An arginine on a helix of the target, an ATPase from the TACK group of archaea, lay between acidic side chains from both chains of the starting antibody Fv. All structures and outcomes described here came from computational predictions of the interface, not from measurements.

Target sequence: MVVKVVKRNGSVEEFAREKLVTSILKTGSDLCTARELAEEVERHFAGRDEVKSEEIRSKVLELLKEKDVRLYENWIVYDRAVKKRL

Starting antibody, numbered sequentially along each chain: VH: QVQLKESGPGLVQPSQTLSLTCTVSGFSSTVYIDNWVRQATGRGLEWMGGVARSGETFYNSALKSRLTITRDTSKSQVFLKMHSLQSEDTATYYCARDTLLDSSYNLIMVAWGQGTTVTVSS VL: DIQMTQSPASLSASLGETVTIECRASEDIDDYLAWYQQKPGKSPQLLIYNADNLFTGVPSRFSGSGSGTQYSLKINSLQSEDVASYFCQHNYSVPETFGGGTKLELK

Predicted starting complex, target first:
Amino acid sequence: MVVKVVKRNGSVEEFAREKLVTSILKTGSDLCTARELAEEVERHFAGRDEVKSEEIRSKVLELLKEKDVRLYENWIVYDRAVKKRL
Amino acid sequence: QVQLKESGPGLVQPSQTLSLTCTVSGFSSTVYIDNWVRQATGRGLEWMGGVARSGETFYNSALKSRLTITRDTSKSQVFLKMHSLQSEDTATYYCARDTLLDSSYNLIMVAWGQGTTVTVSS
Amino acid sequence: DIQMTQSPASLSASLGETVTIECRASEDIDDYLAWYQQKPGKSPQLLIYNADNLFTGVPSRFSGSGSGTQYSLKINSLQSEDVASYFCQHNYSVPETFGGGTKLELK
């Protein structure tokens, strides 16, 4: 089942794992880590019809902080550059 | 909590290079960006650029060709160098820290220095 | 770049009045908007962040509202210490940009 992402402006798009992988890579992670985290985010929201983009962002940051606090800090610093991806 | 103070020359000549220092003291979150913002008489506030704790820099594209922002972590200092000064670069220059305020994970420009006035005079 | 258009450029009001300052973004900024107060000779001070969150220590007579491209700062029951210039700012994307300011004066 394809999860729909609801943006703050009300627009809706399909969840794209590879967009999330790309966003995580920009924090400086290796590809394996980026794919593992993106997959875990997808599993976390499995069974949901719609998820707000804020929920995805919060879950990603939670997982990044647990995995590597450097990646978490990098995401927050670069958020302005990655905003239109999720 | 965190305090910022700008220092540098008050008067410079056209075509010269401006060098400013922002000295940061006190505690803030471990995630932050230190920014330079200027304010000319008759113009509003202009974000010039910033530098993260990691050293990564961000620039206003209008200024990028002549602007360099760096930091020295051991001295808690942030630097601005801007080449090819002209009279329209006359302004008050502020440093300001973007930091986290709450669980929104949005950096907000909370702490501002007092500013330093730079006059570019022929 | 996202342009921030602020209106009015200047405003005169009496003590106790309610005033509203408008800020329009050229693109949707998703509530990534801050308001600053700048008193004469002083640096800007944060009032409102994320469009409607009151910063700690700011009087409750200040409030923010809006979404998308249109935002407002409201000052209820104007006090003499509210004489200042007010600026909106987006922090949605690089470059962060400021509105042109609103100078508030007492009648």

That arginine, Arg80, formed salt bridges with heavy-chain Asp98 and light-chain Glu96. The heavy chain also covered the target's helical surface around Leu61, Tyr72, Ile76 and Val77, while the light chain reached loop residues Arg8 and Lys84. Each variant was compared with its parent, the best design up to that point.

## Variant 1

Heavy-chain S104T and light-chain S93K + E96D raised predicted affinity sharply. In CDR-H3, Thr104 kept the serine's backbone hydrogen bond to target Arg57. In CDR-L3, Lys93 reached target Val82, where serine had only grazed Arg80, and the shorter Asp96 kept the Arg80 salt bridge without lying against the arginine. Heavy-chain Ile33 and Asp98 now nestled against Arg80, although contacts with target Tyr78 disappeared. This variant alone could not apportion the credit, and all three swaps were carried forward.

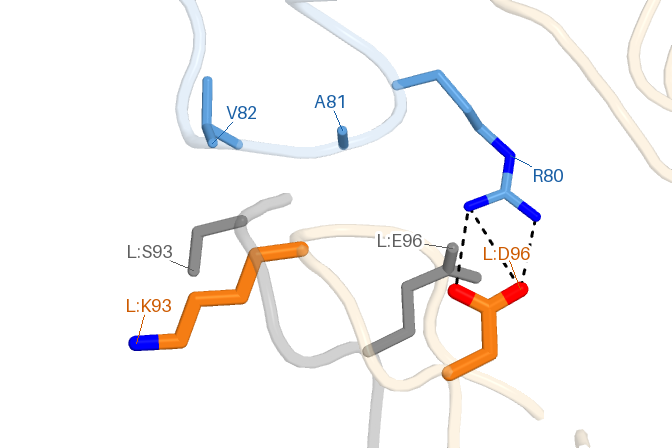
Light-chain S93K + E96D near target Arg80, Ala81 and Val82, with old side chains gray, new ones orange and target residues blue. Throughout, dashed lines are the polar contacts of just the one model drawn; the discussion ignores those that don't recur across predictions.

## Variant 2

With heavy-chain D98F + Y105F and light-chain Y32R, predicted affinity fell steeply. Phe98 gave up the salt bridge to target Arg80, while Phe105 kept most of the tyrosine's contacts but lost Ser58. In CDR-L1, Arg32 traded contact with target Lys84 for a salt bridge to Asp79, bringing its positive charge near Arg57 and Lys83. Both the lost charge pair and the repulsion may have contributed.

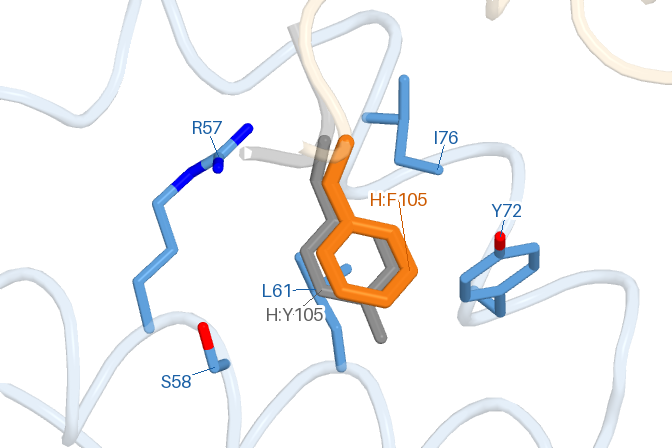
Heavy-chain Y105F with target Arg57, Ser58, Leu61, Tyr72 and Ile76.

## Variant 3

Light-chain D96S lowered predicted affinity. Serine made no lasting target contact where aspartate had paired with Arg80, and heavy-chain Asp98 and Leu107 also fitted less closely around that arginine. The carboxylate probably helped position Arg80 as well as balancing its charge.

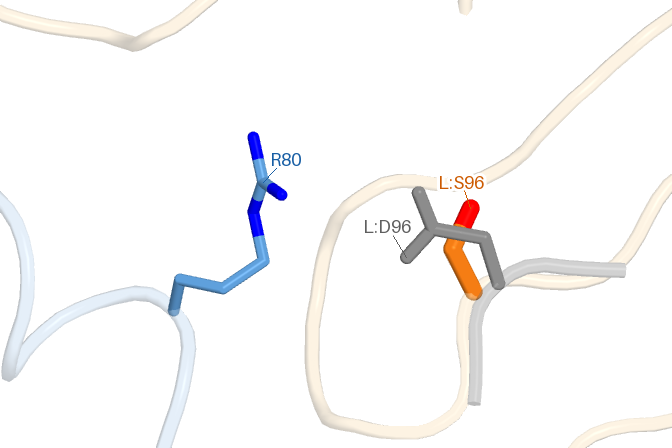
Light-chain D96S beside target Arg80.

## Variant 4

Heavy-chain T104D caused a large fall in predicted affinity. An acid near target Arg57 might seem attractive, but Asp104 hardly reached it, and the backbone hydrogen bond was lost. Contacts with target Val82 and Lys84 vanished too, suggesting that aspartate disturbed how the loop sat.

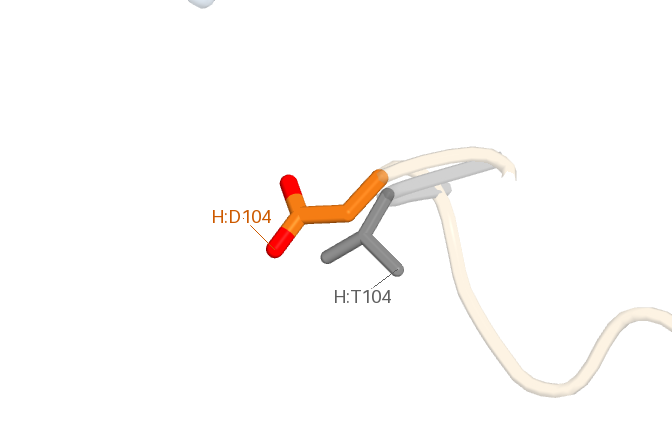
Close-up of heavy-chain T104D.

## Variant 5

Predicted affinity dropped far below the parent's with heavy-chain D98G + S103H and light-chain Y32G. The glycines removed the Asp98 salt bridge to target Arg80 and the Tyr32 contacts with Lys84, while His103 lost the serine's faint touch on Ser58. Heavy-chain Thr104 and Tyr105 also lost their hydrogen bonds to Arg57, so the damage could not be assigned to one swap.

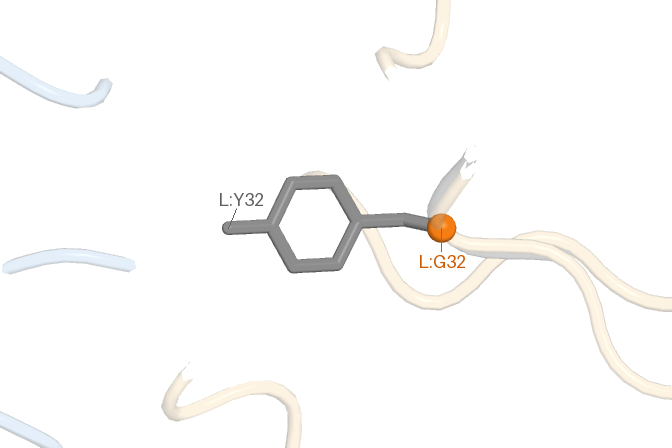
Light-chain Y32G, with the old binder laid onto the new pose.

## Variant 6

Light-chain D31G raised predicted affinity and was carried forward. This CDR-L1 aspartate had made no steady target contact, and glycine merely brushed Arg8. Heavy-chain Tyr105 gained contact with target Ile76, but hydrogen bonds to Lys84 were lost. The contacts did not clearly explain the gain; glycine's backbone freedom may have let the loop settle.

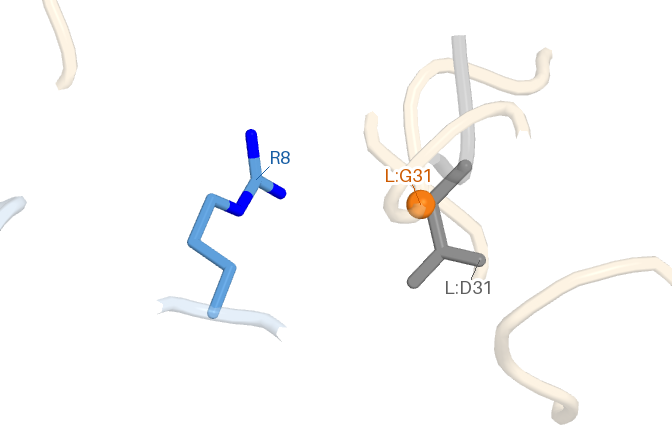
Light-chain D31G beside target Arg8.

## Variant 7

Heavy-chain L100F + Y105I and light-chain D30E sent predicted affinity sharply down, with no reliable binding arrangement found. In the parent, Leu100 had rested against target Ile76, Tyr105 had spanned Ser58, Leu61, Tyr72 and Ile76, and Asp30 had held Arg8. The new contacts were too uncertain to interpret.

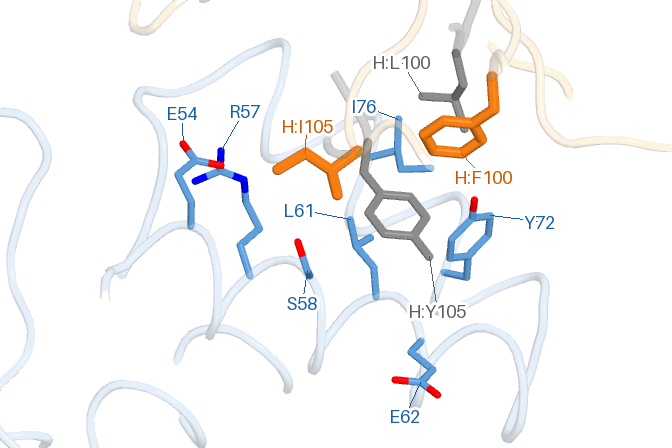
Heavy-chain Y105I + L100F near target Arg57, Leu61, Tyr72 and Ile76.

## Variant 8

Predicted affinity fell with light-chain N91D. Asparagine had only skirted target Arg80 and Lys84, whereas aspartate pressed against Arg80 and made a backbone hydrogen bond to Lys84. These added contacts did not explain the fall. Possibly another acid near light-chain Asp96 and heavy-chain Asp98 was costly to bury without a salt bridge of its own.

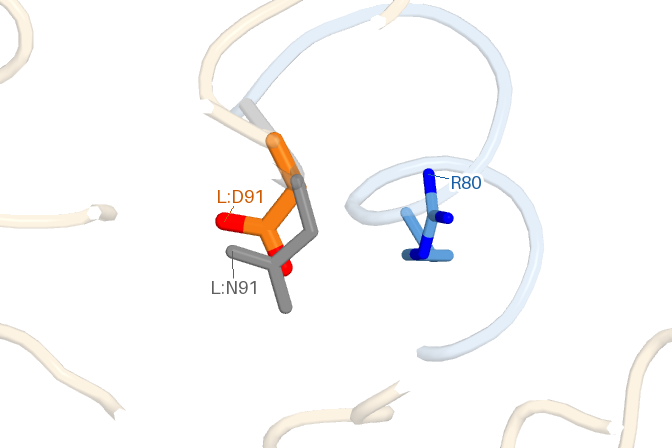
Light-chain N91D beside target Arg80.

## Variant 9

Heavy-chain Y105N + L107G and light-chain Y32N greatly lowered predicted affinity and left the complex too uncertain to place. The swaps removed Tyr105's ring from the target's helical surface, Leu107's side chain from Ile76 and Arg80, and Tyr32's ring from Arg8 and Lys84. Losing so much nonpolar surface at once was a plausible cause.

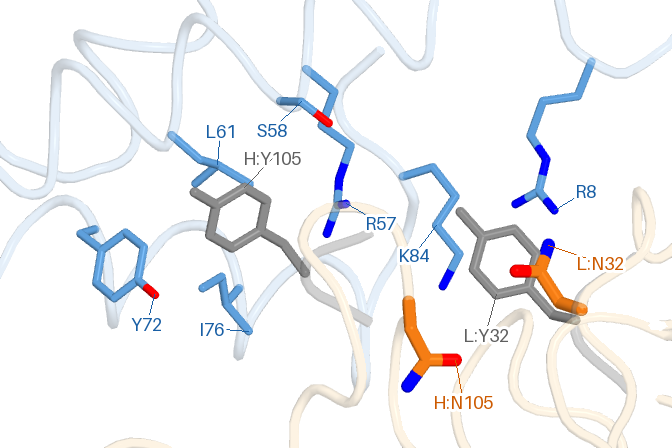
Heavy-chain Y105N and light-chain Y32N, laid onto the parent's pose, near target Arg8, Leu61, Tyr72 and Lys84.

## Variant 10

A steep fall in predicted affinity followed heavy-chain V31T + Y105I and light-chain D30N. In CDR-H1, the more polar Thr31 kept target Glu73 but lost valine's contacts with Tyr72 and Ile76. Ile105 lost Ser58, while Asn30 stayed against Arg8 and hydrogen-bonded to the backbone of Arg8 and Asn9. Thinner coverage of the helices and the missing charge near Arg8 were both possible causes.

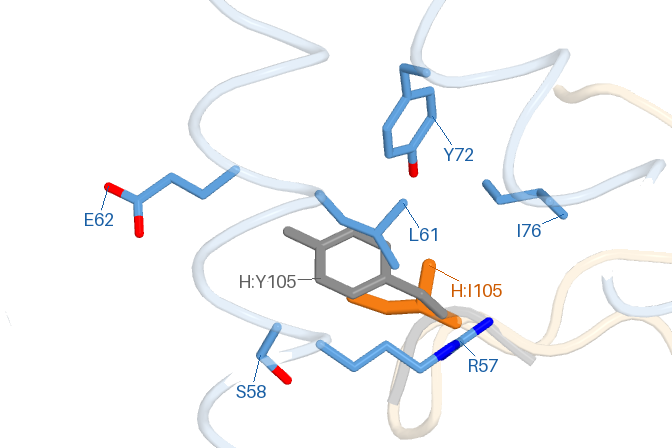
Heavy-chain Y105I with target Arg57, Ser58, Leu61, Tyr72 and Ile76.

## Variant 11

Heavy-chain V31L + F58L + L107M also cut predicted affinity severely. Leu31 exchanged target Tyr72 for Val77, Leu58 in CDR-H2 kept Ala81 but lost Val77, and Met107 kept Ile76 but lost Arg80. All the side chains remained hydrophobic, which suggested that shape mattered too.

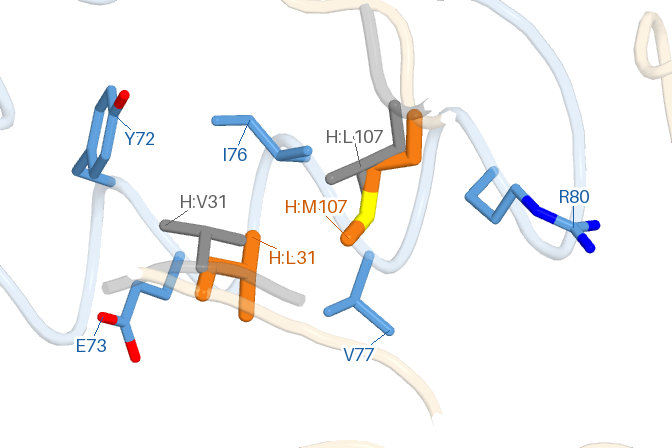
Heavy-chain V31L + L107M near target Tyr72, Ile76, Val77 and Arg80.

## Variant 12

On its own, heavy-chain V31M lowered predicted affinity. Like leucine, methionine reached target Val77 at the expense of Tyr72, and heavy-chain Tyr105 lost Ile76. Every replacement tried here had lost Tyr72, so compact, nonpolar valine appeared to fit best.

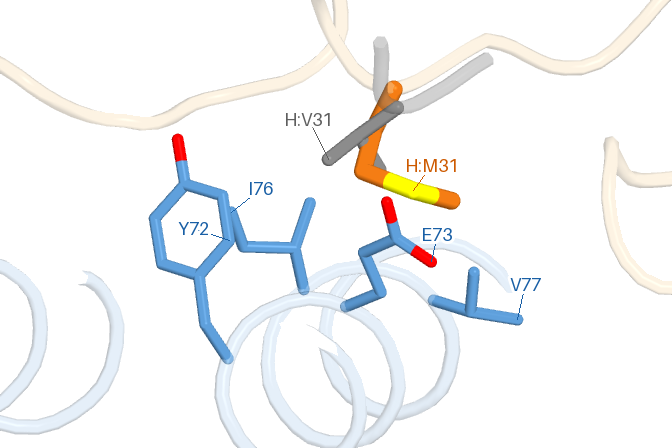
Heavy-chain V31M with target Tyr72, Glu73, Ile76 and Val77.

## Variant 13

Light-chain D96E, which restored the starting residue, brought a large fall in predicted affinity. Glutamate kept the salt bridge and lay against target Arg80, but heavy-chain Ile33 and Leu107 lost their close fit with that arginine, and new hydrogen bonds did not compensate. The extra methylene probably changed how Arg80 was seated. This reversal implied that E96D had contributed to the gain in variant 1.

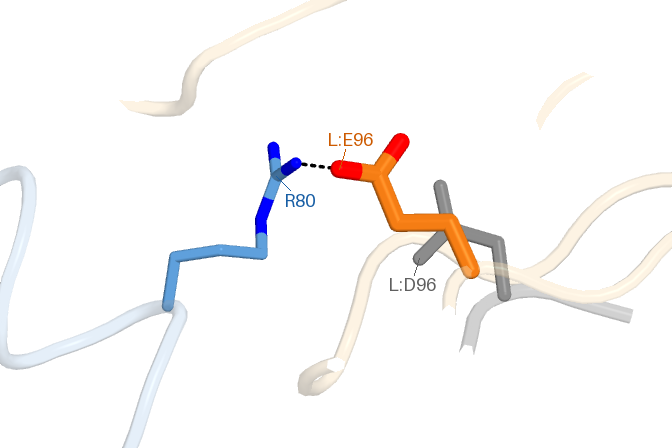
Light-chain D96E beside target Arg80.

## Variant 14

Predicted affinity rose with heavy-chain S54N and light-chain D52A + V94L, and all three were kept. Where serine had made no stable contact, Asn54 in CDR-H2 hydrogen-bonded to target Glu73 and Asn74, and neighbouring Arg53 moved against Glu73. Light-chain position 52 stayed clear of the target, and Leu94 preserved valine's packing and backbone pairing with Ala81. The asparagine's amide offered the clearest explanation, though it was not tested alone.

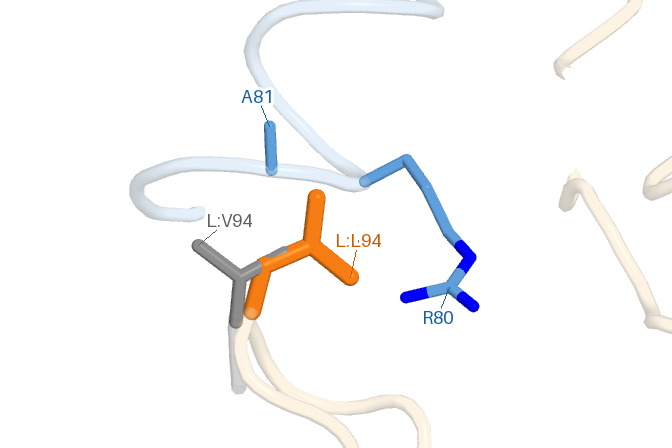
Light-chain V94L with target Arg80 and Ala81.

## Variant 15

Heavy-chain T104V + L107G and light-chain Y32F lowered predicted affinity markedly. The binder shifted on the target. Val104 leaned against target Arg57 and Ser58 but lost the backbone hydrogen bond, Gly107 left Ile76 and scarcely reached Arg80, and Phe32 kept Arg8 but lost Lys84. Only serine and threonine had supported the Arg57 bond at position 104, hinting at a role for their hydroxyl.

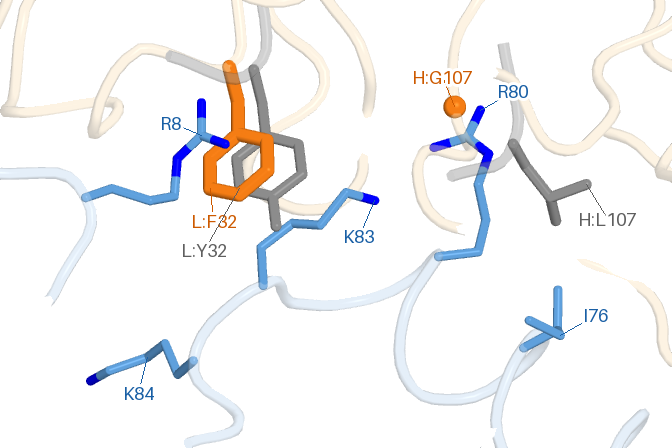
Light-chain Y32F and heavy-chain L107G near target Arg8, Ile76, Arg80 and Lys84.

## What the target wants

Variant 14 was the best design overall, with a confidently modelled interface and a predicted affinity far above the starting antibody's. It carried heavy-chain S54N + S104T and light-chain D31G + D52A + S93K + V94L + E96D.

Final sequence: VH: QVQLKESGPGLVQPSQTLSLTCTVSGFSSTVYIDNWVRQATGRGLEWMGGVARNGETFYNSALKSRLTITRDTSKSQVFLKMHSLQSEDTATYYCARDTLLDSTYNLIMVAWGQGTTVTVSS VL: DIQMTQSPASLSASLGETVTIECRASEDIDGYLAWYQQKPGKSPQLLIYNAANLFTGVPSRFSGSGSGTQYSLKINSLQSEDVASYFCQHNYKLPDTFGGGTKLELK

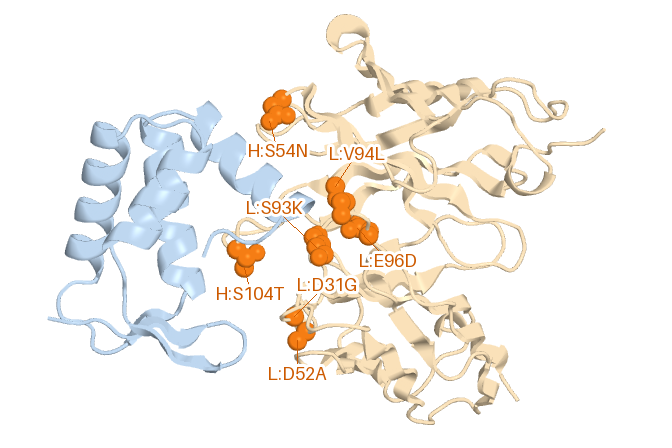
The final complex, with the target pale blue, the binder pale orange and side chains that differ from the start as orange spheres.

The predictions favored a close fit around target Arg80, with aspartates at light-chain 96 and heavy-chain 98 and nonpolar support from heavy-chain Ile33 and Leu107. At light-chain 96, both charge and length mattered. On the target helices, they favored valine at heavy-chain 31 against Tyr72 and Ile76, threonine at 104 beside Arg57, and tyrosine at 105 over Leu61 and Tyr72. Toward the edges, they favored heavy-chain Asn54 at Glu73 and Asn74, and light-chain Asp30, Gly31 and Tyr32 near Arg8 and Lys84. Support for heavy-chain 54, 98, 105 and 107 and light-chain 30 and 32 came only from combined swaps, so it was less certain.

The predictions disfavored extra acids at light-chain 91 or heavy-chain 104, despite the nearby target arginines. They also went against longer side chains at heavy-chain 31 or light-chain 96, and against combinations that stripped large side chains from the interface.